# Mutating a minibinder against a 4'-phosphopantetheinyl transferase superfamily protein

A tryptophan, set in a helix beside a glutamate, marks the binding site on this 4'-phosphopantetheinyl transferase superfamily protein from Epidermidibacterium keratini. Around it lie further helices, short strands and loops bearing cysteines, an arginine and a leucine. Every structure and statement about binding here came from computation, not experiment.

Target sequence: MMPDVRWYDDSRRTTDVLREHVAAVWDVEPATVTTGHLCARCGASAHGRPWARLSTGDDVPVSASHAGGHLVTAVGGHGAIGIDIEVITDVDRAFDPSLVLADDEYADTPAERAALWCGKEAVLKATGRGLDAPMTGVRLADWDVRTLPAPQGMWASLAVVDPLRPGGAGAAAPGPATA

Starting 67-residue binder: NIAEDLGITKEQVDNMKQKQILEAGYKVMRIMLKAENPEATDDDVRLAVASFGSISEVHYDLEKMYQ

Predicted structure:
Amino acid sequence: MMPDVRWYDDSRRTTDVLREHVAAVWDVEPATVTTGHLCARCGASAHGRPWARLSTGDDVPVSASHAGGHLVTAVGGHGAIGIDIEVITDVDRAFDPSLVLADDEYADTPAERAALWCGKEAVLKATGRGLDAPMTGVRLADWDVRTLPAPQGMWASLAVVDPLRPGGAGAAAPGPATA
Amino acid sequence: NIAEDLGITKEQVDNMKQKQILEAGYKVMRIMLKAENPEATDDDVRLAVASFGSISEVHYDLEKMYQ
Repeated sequence: MMPDVRWYDDSRRTTDVLREHVAAVWDVEPATVTTGHLCARCGASAHGRPWARLSTGDDVPVSASHAGGHLVTAVGGHGAIGIDIEVITDVDRAFDPSLVLADDEYADTPAERAALWCGKEAVLKATGRGLDAPMTGVRLADWDVRTLPAPQGMWASLAVVDPLRPGGAGAAAPGPATA
Repeated sequence: NIAEDLGITKEQVDNMKQKQILEAGYKVMRIMLKAENPEATDDDVRLAVASFGSISEVHYDLEKMYQ
């Protein structure tokens, strides 16, 4: 089963959009779904990885990304997920090969650069490593990353991680422990 | 705007390269965390920045400060 992907105006709050999106996919009332962010390092809710929880207490796979006036959300699947959207020209401007490319990768055009950047960002979101791991340590060829339809001038990537992958990288983002 | 207080202009944000995005994110997060907890360490700040899902989310947060 593939994660469900939806696009919104970036004026919408991410946690509100995720609640509605999860509720639609799981066919439940939005009021029964809880969403938030959690920093796995410090426990704060003002930043960190997005999470979603059903009234059953189950954490379900979610991911979100902002770029170009858009908010995109991904919900569902069997394991951890990460979604990233980018404006191609913004990536090309910011791109530093020494900070993005693994040894056997290359990216010479703006679209190639956006594809590698966007795919690696999606992987880092899916694995929960975020900015703890450098992009150079993500060999894009080793991951299940899919290019999604995107507006002109943009790139969109979805990473899906096998729930059985060693090291626990395939687990859905956990919400806060109940007190 | 915290970024403006640090002397970072909208034009600079719009033109940041990858390393500059991370550096600006760190500076902004340091101010935010120390305002909430004056005893926050540099390691606390580094870990908070690392908790963002991606460089693009850090950049998006910086851009939003100018809206």

Each variant was made from, and compared with, the best design so far, called the parent sequence. All mutations were in the binder.

## Val49Phe, Ser51Asn and Tyr60Ile

In helix 4, Val49 grazed target Leu131 and Ser51 lay against target Cys39, while Tyr60 in helix 5 rested on target His66. The variant was a better predicted binder and became the parent sequence.

Phe49 packed against Leu131, Asn51 added a backbone hydrogen bond with target Gly48, and Ile60 met target Ala67. Binder Ile55 lost its packing on Leu131, and binder Ser56 its hydrogen bonds to target Trp117 and Glu121. The larger hydrophobic side chain at 49 may have helped, but no mutation was tested alone.

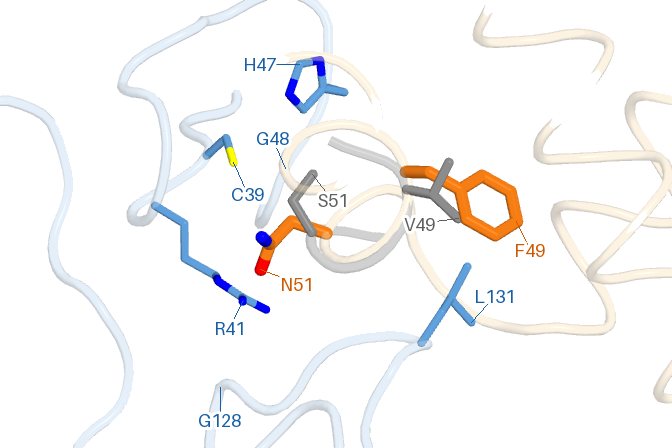
Ser51Asn and Val49Phe near target Cys39, Gly48 and Leu131, with old side chains gray, new ones orange and target residues blue. Dashes in these pictures mark polar contacts in a single prediction; a bond that most other predictions lack is treated as absent in the text.

## Leu47Arg

Leu47, in helix 4, leaned on target Arg41. Arginine here produced a large predicted loss. It still packed against Arg41 but brought two positive charges together, making repulsion the likely cause. Binder Glu57 also lost a hydrogen bond to the backbone of target His66.

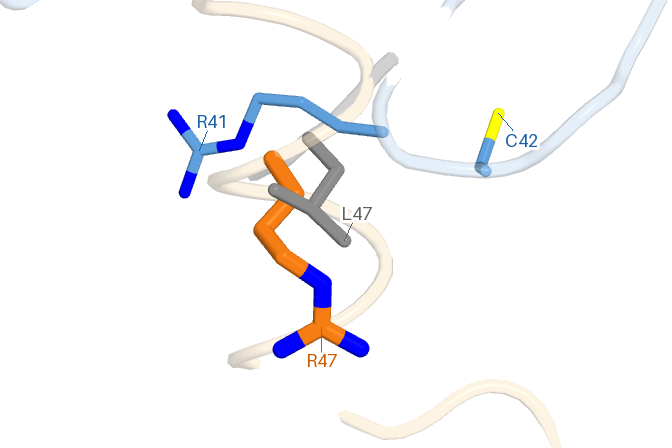
Leu47Arg beside target Arg41 and Cys42.

## Asp14His, Lys17Met and Ile55Val

Asp14 in helix 2 brushed target Arg93, while loop residue Lys17 hydrogen-bonded to that arginine's backbone and touched target Ala94. Ile55 in helix 5 packed on target Trp117 and bonded through its backbone to Glu121.

The variant was expected to be a much weaker binder and could not be placed reliably. Methionine lacks lysine's hydrogen-bond donor and valine offers less hydrophobic surface, though the damage could not be apportioned.

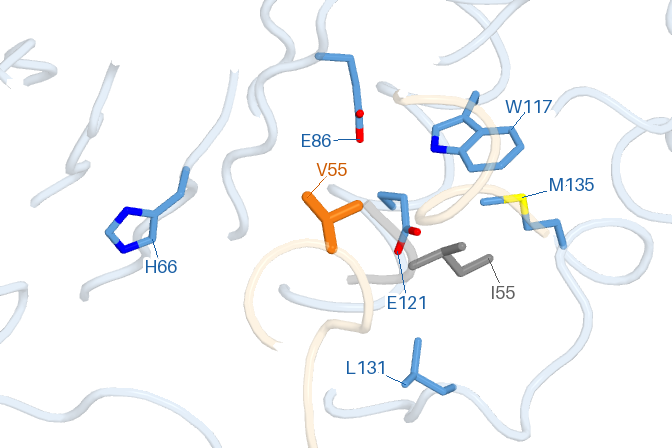
Ile55Val, overlaid on the parent's pose, near target Trp117, Glu121 and Leu131.

## Ser56Arg

Ser56, in helix 5, formed a hydrogen bond with target Glu86. The arginine variant underperformed badly in silico, and its position on the target was uncertain. Although its charge complemented the glutamate, arginine was probably too long for a space suited to a hydroxyl.

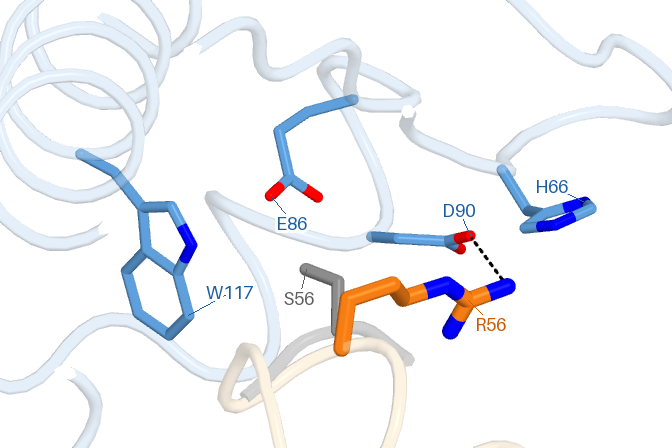
Ser56Arg with target His66, Glu86, Asp90 and Trp117.

## Leu22Ala, Leu47Val and Gly53Phe

Leu22 in helix 3 packed against target Leu131, which loop residue Gly53 only skimmed, and Leu47 lay on target Arg41. Together the mutations made a far poorer predicted binder with no dependable binding mode. Trimming either leucine could have cost packing, and phenylalanine could have crowded the loop.

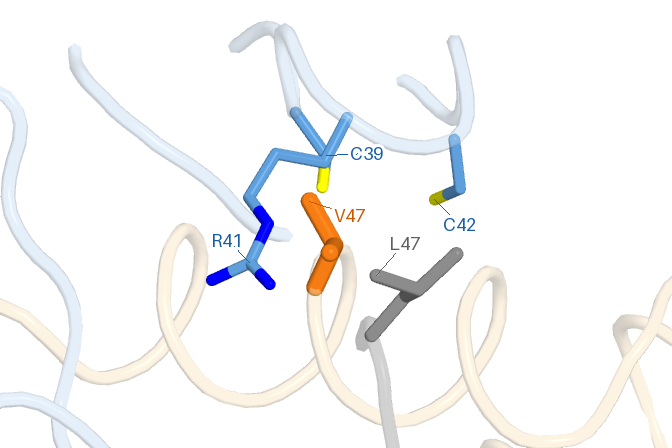
Leu47Val, superimposed on the parent's pose, near target Cys39, Arg41 and Cys42.

## Ser56Trp

Tryptophan next replaced the serine that bonded to target Glu86. The predicted loss was large, and no trustworthy complex emerged. Since both a charged and an aromatic replacement fared badly, bulk seemed the common problem.

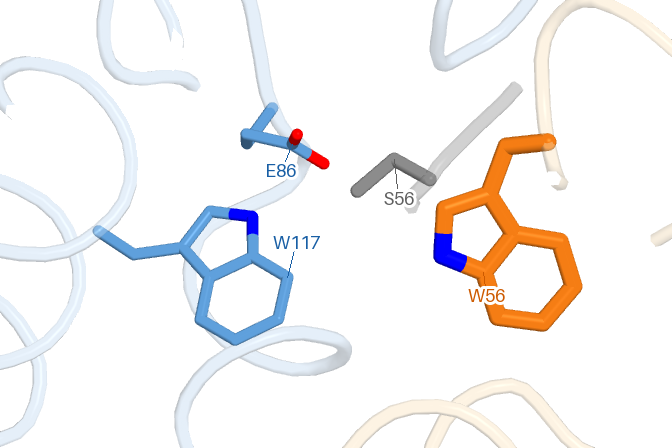
Ser56Trp beside target Glu86 and Trp117.

## Ala50Asn

Ala50, in helix 4, shared a backbone hydrogen bond with target Leu131 and touched Asp132. The asparagine variant outperformed the parent sequence in silico and replaced it.

Asn50 kept those contacts, packed against target Gly130, and hydrogen-bonded through its side chain to the backbones of Leu131 and Asp132. A short amide suits exposed loop backbone, which probably explained the gain. Nearby, binder Phe52 settled on target His47 and formed a backbone bond with Gly48, while binder Ala48 left His47 and Asn51 let go of Cys39 and Gly48.

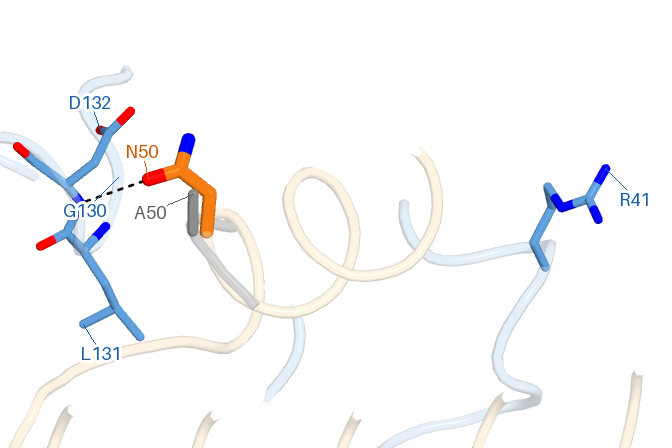
Ala50Asn with target Gly130, Leu131 and Asp132.

## Ile21Val, Phe52Val and Ile60Tyr

Ile21 in helix 3 lightly touched target Ala94, as Ile60 did target His66 and Ala67. Loop residue Phe52 held its contacts with target His47 and Gly48. This variant was expected to be a far weaker binder.

Val21 made no lasting contact, and Val52 merely grazed target Leu131. Tyr60 returned to His66 and some contacts formed elsewhere, including a hydrogen bond from binder Ser54 to target Glu121. Losing the ring against His47 was a plausible cause, although it was not isolated.

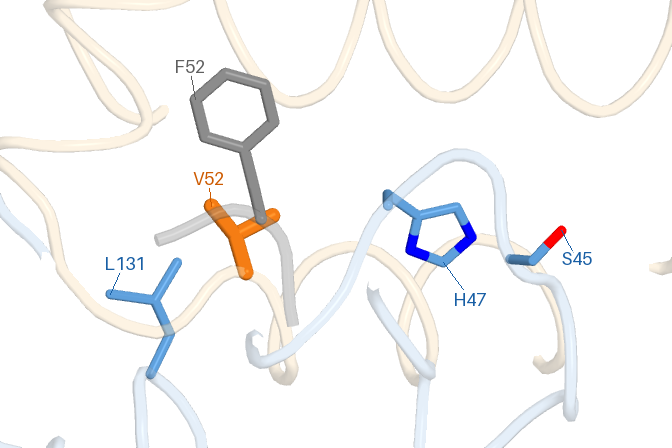
Phe52Val with target Ser45, His47 and Leu131.

## Asn37Tyr

Asn37 sat in a binder loop without persistent target contact. Tyrosine nevertheless brought a large predicted loss and left the placement unresolved. The contacts did not explain this, though the loop's shape may have depended on asparagine.

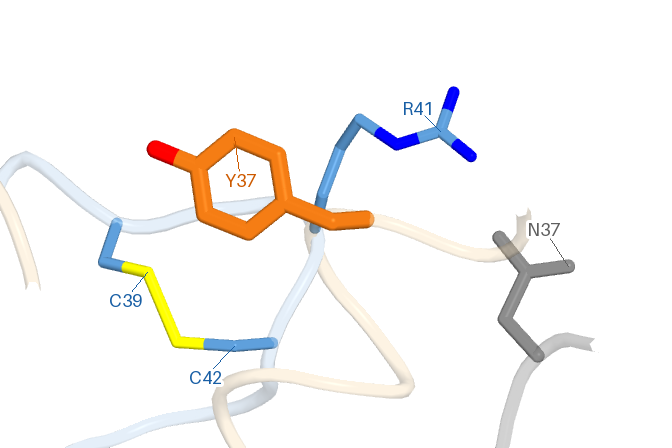
Asn37Tyr, laid over the parent's pose, with target Cys39, Arg41 and Cys42.

## Leu22Ala, Ser54Pro and Glu57Asp

Leu22 contacted target Leu131, and loop residue Ser54 lay against target Glu121. Glu57 in helix 5 packed on target His47 and His66 and bonded to the latter's backbone.

The combination was a much poorer predicted binder, lacking a credible pose. Aspartate may have fallen short of His66, proline may have strained the loop, or alanine may have left a gap at Leu131.

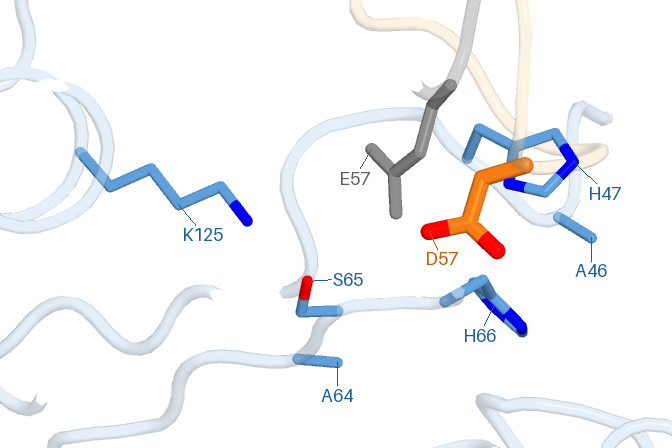
Glu57Asp, overlaid on the parent's pose, near target His47, His66 and Lys125.

## Asp14Asn, Gln18Pro and Phe49Tyr

The backbone of Asp14 bonded to target Arg93, and Phe49 rested on target Leu131. Gln18 in helix 3 shared a backbone hydrogen bond with target Ala94 and packed against Leu99 and Trp117.

In silico, the variant underperformed severely and found no convincing placement. Proline, which lacks a backbone hydrogen-bond donor and has little reach, was the likeliest suspect, but the other mutations could have contributed.

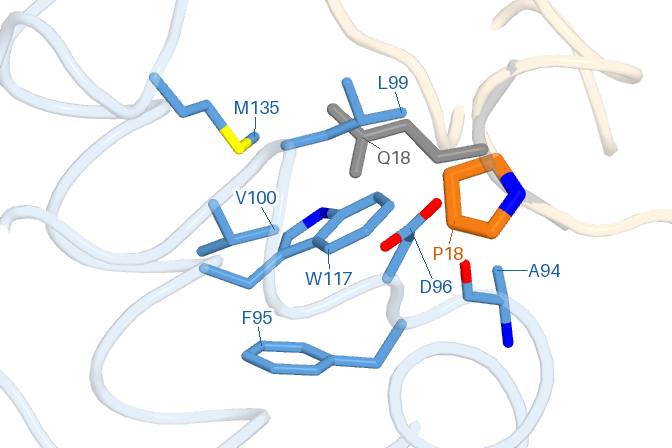
Gln18Pro, superimposed on the parent's pose, near target Ala94, Leu99 and Trp117.

## Asp14Glu

This mutation lengthened the acidic residue whose backbone bonded to target Arg93. Predicted binding was essentially unchanged, and the parent sequence was retained. Glu14 only brushed Arg93, while binder Lys17 gained packing on target Ala94, suggesting that the lost bond was minor or offset.

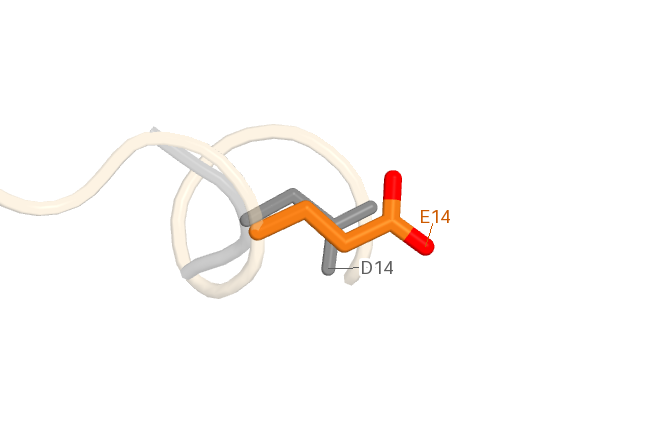
Close-up of Asp14Glu, with no target residue near enough to draw.

## Ile55Met

Ile55 lay against target Trp117, its backbone bonded to Glu121. Methionine made a far poorer predicted binder whose pose was unreliable. Hydrophobicity alone was apparently insufficient, and isoleucine's branched shape and size may have mattered.

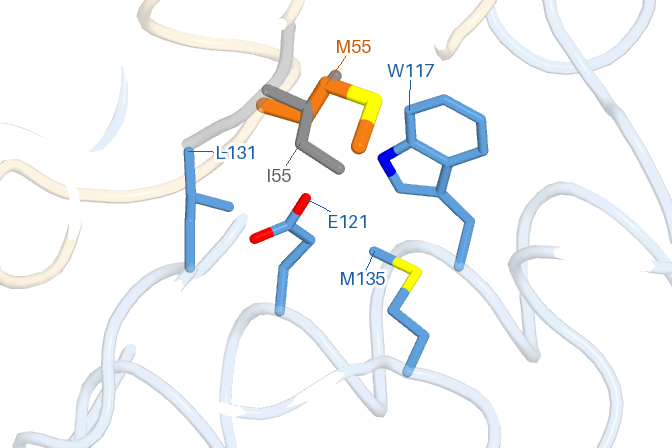
Ile55Met among target Trp117, Glu121, Leu131 and Met135.

## Met16Gly

Met16, in the loop before helix 3, made only glancing contact with target Ala94. With glycine, the design was expected to be a much weaker binder and had no well-defined placement. So slight a contact hardly explained this, but glycine may have loosened the segment carrying binder Lys17 and Gln18.

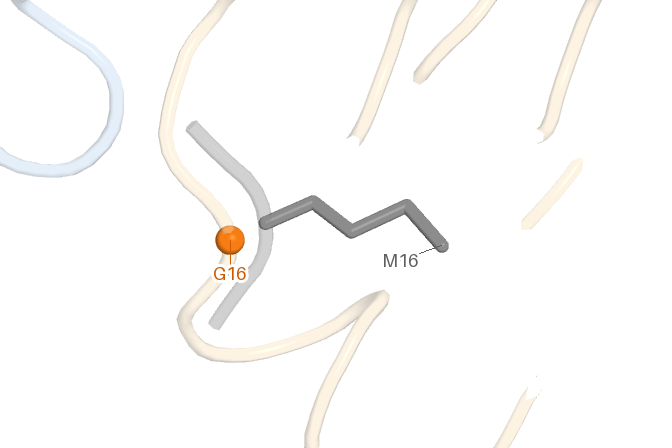
Close-up of Met16Gly, with no target residue within drawing range.

## Asp44Trp

Asp44, in helix 4, formed a salt bridge with target Arg41. Tryptophan caused a large predicted loss, leaving the arrangement of the complex in doubt. Removing the arginine's charge partner, adding bulk, or both were probably responsible.

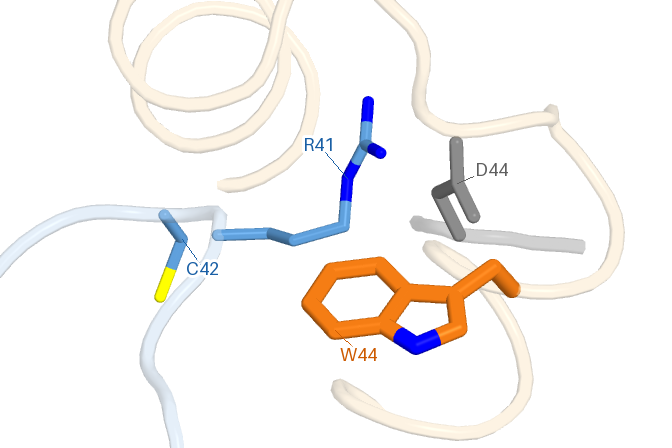
Asp44Trp, laid over the parent's pose, beside target Arg41 and Cys42.

## His59Gln

His59, in helix 5, scarcely reached target Arg93. The glutamine variant was a poorer predicted binder, even though Gln59 formed a hydrogen bond to Arg93. The contacts did not account for the loss, and an added bond evidently did not guarantee improvement.

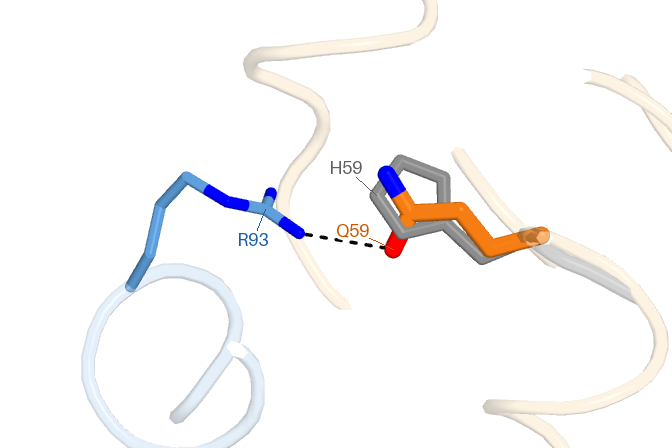
His59Gln beside target Arg93.

## Asp44Pro, Ala48Asp and Phe52Val

Asp44 paired with target Arg41, Ala48 in helix 4 sat against target Cys42, and Phe52 engaged target His47 and Gly48. The variant underperformed by a wide margin in silico and could not be positioned with confidence. It removed the salt bridge's acid, put charge beside Cys42 and again deleted the ring at 52, any of which could have hurt.

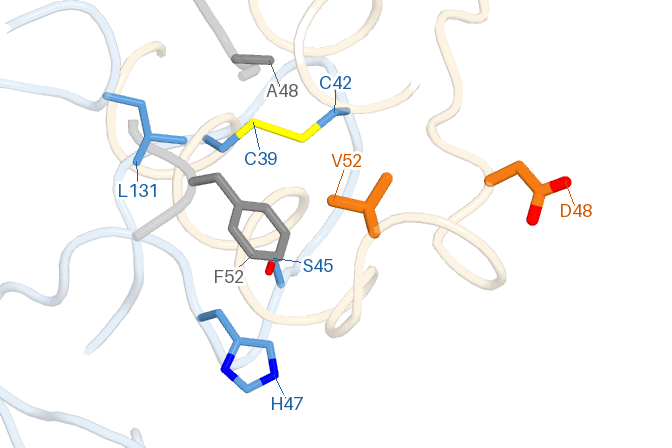
Phe52Val and Ala48Asp, overlaid on the parent's pose, near target Cys42, His47 and Leu131.

## The resulting design

The best design carried Val49Phe, Ala50Asn, Ser51Asn and Tyr60Ile. It was expected to be a much stronger binder than the starting sequence, and its interface was modelled with confidence.

Final sequence: NIAEDLGITKEQVDNMKQKQILEAGYKVMRIMLKAENPEATDDDVRLAFNNFGSISEVHIDLEKMYQ

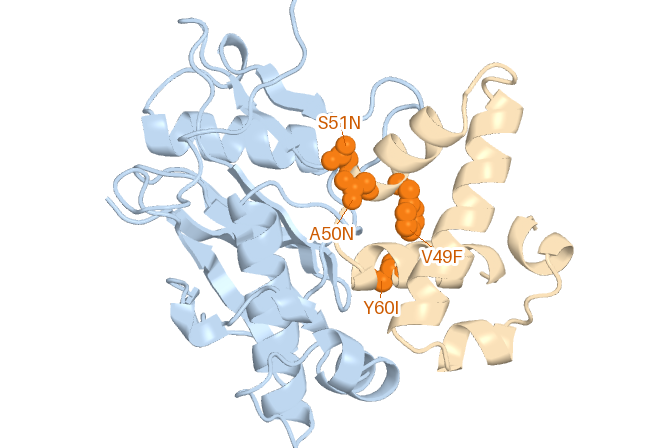
The final complex, with the target pale blue, the binder pale orange and mutated side chains as orange spheres.

## What the target wants from a binder

The predictions favored a short amide at binder position 50 for the backbone of target Leu131 and Asp132, isoleucine at 55 against target Trp117, and a small hydroxyl at 56 for target Glu86. Beside target Arg41, they favored an acid at 44 and an uncharged side chain at 47.

Other preferences were less certain because they rested on combined mutations. These were hydrophobic Leu22 and Phe49 around target Leu131, aromatic Phe52 on target His47, small Ala48 at target Cys42, Gln18 across target Ala94, Leu99 and Trp117, and Glu57 reaching target His66.

The models argued against positive charge at 47, methionine at 55 and bulk at 44 or 56. Position 14 tolerated either acid, but sparse contact did not make a residue free to change, as the predicted losses at binder Met16, Asn37 and His59 showed.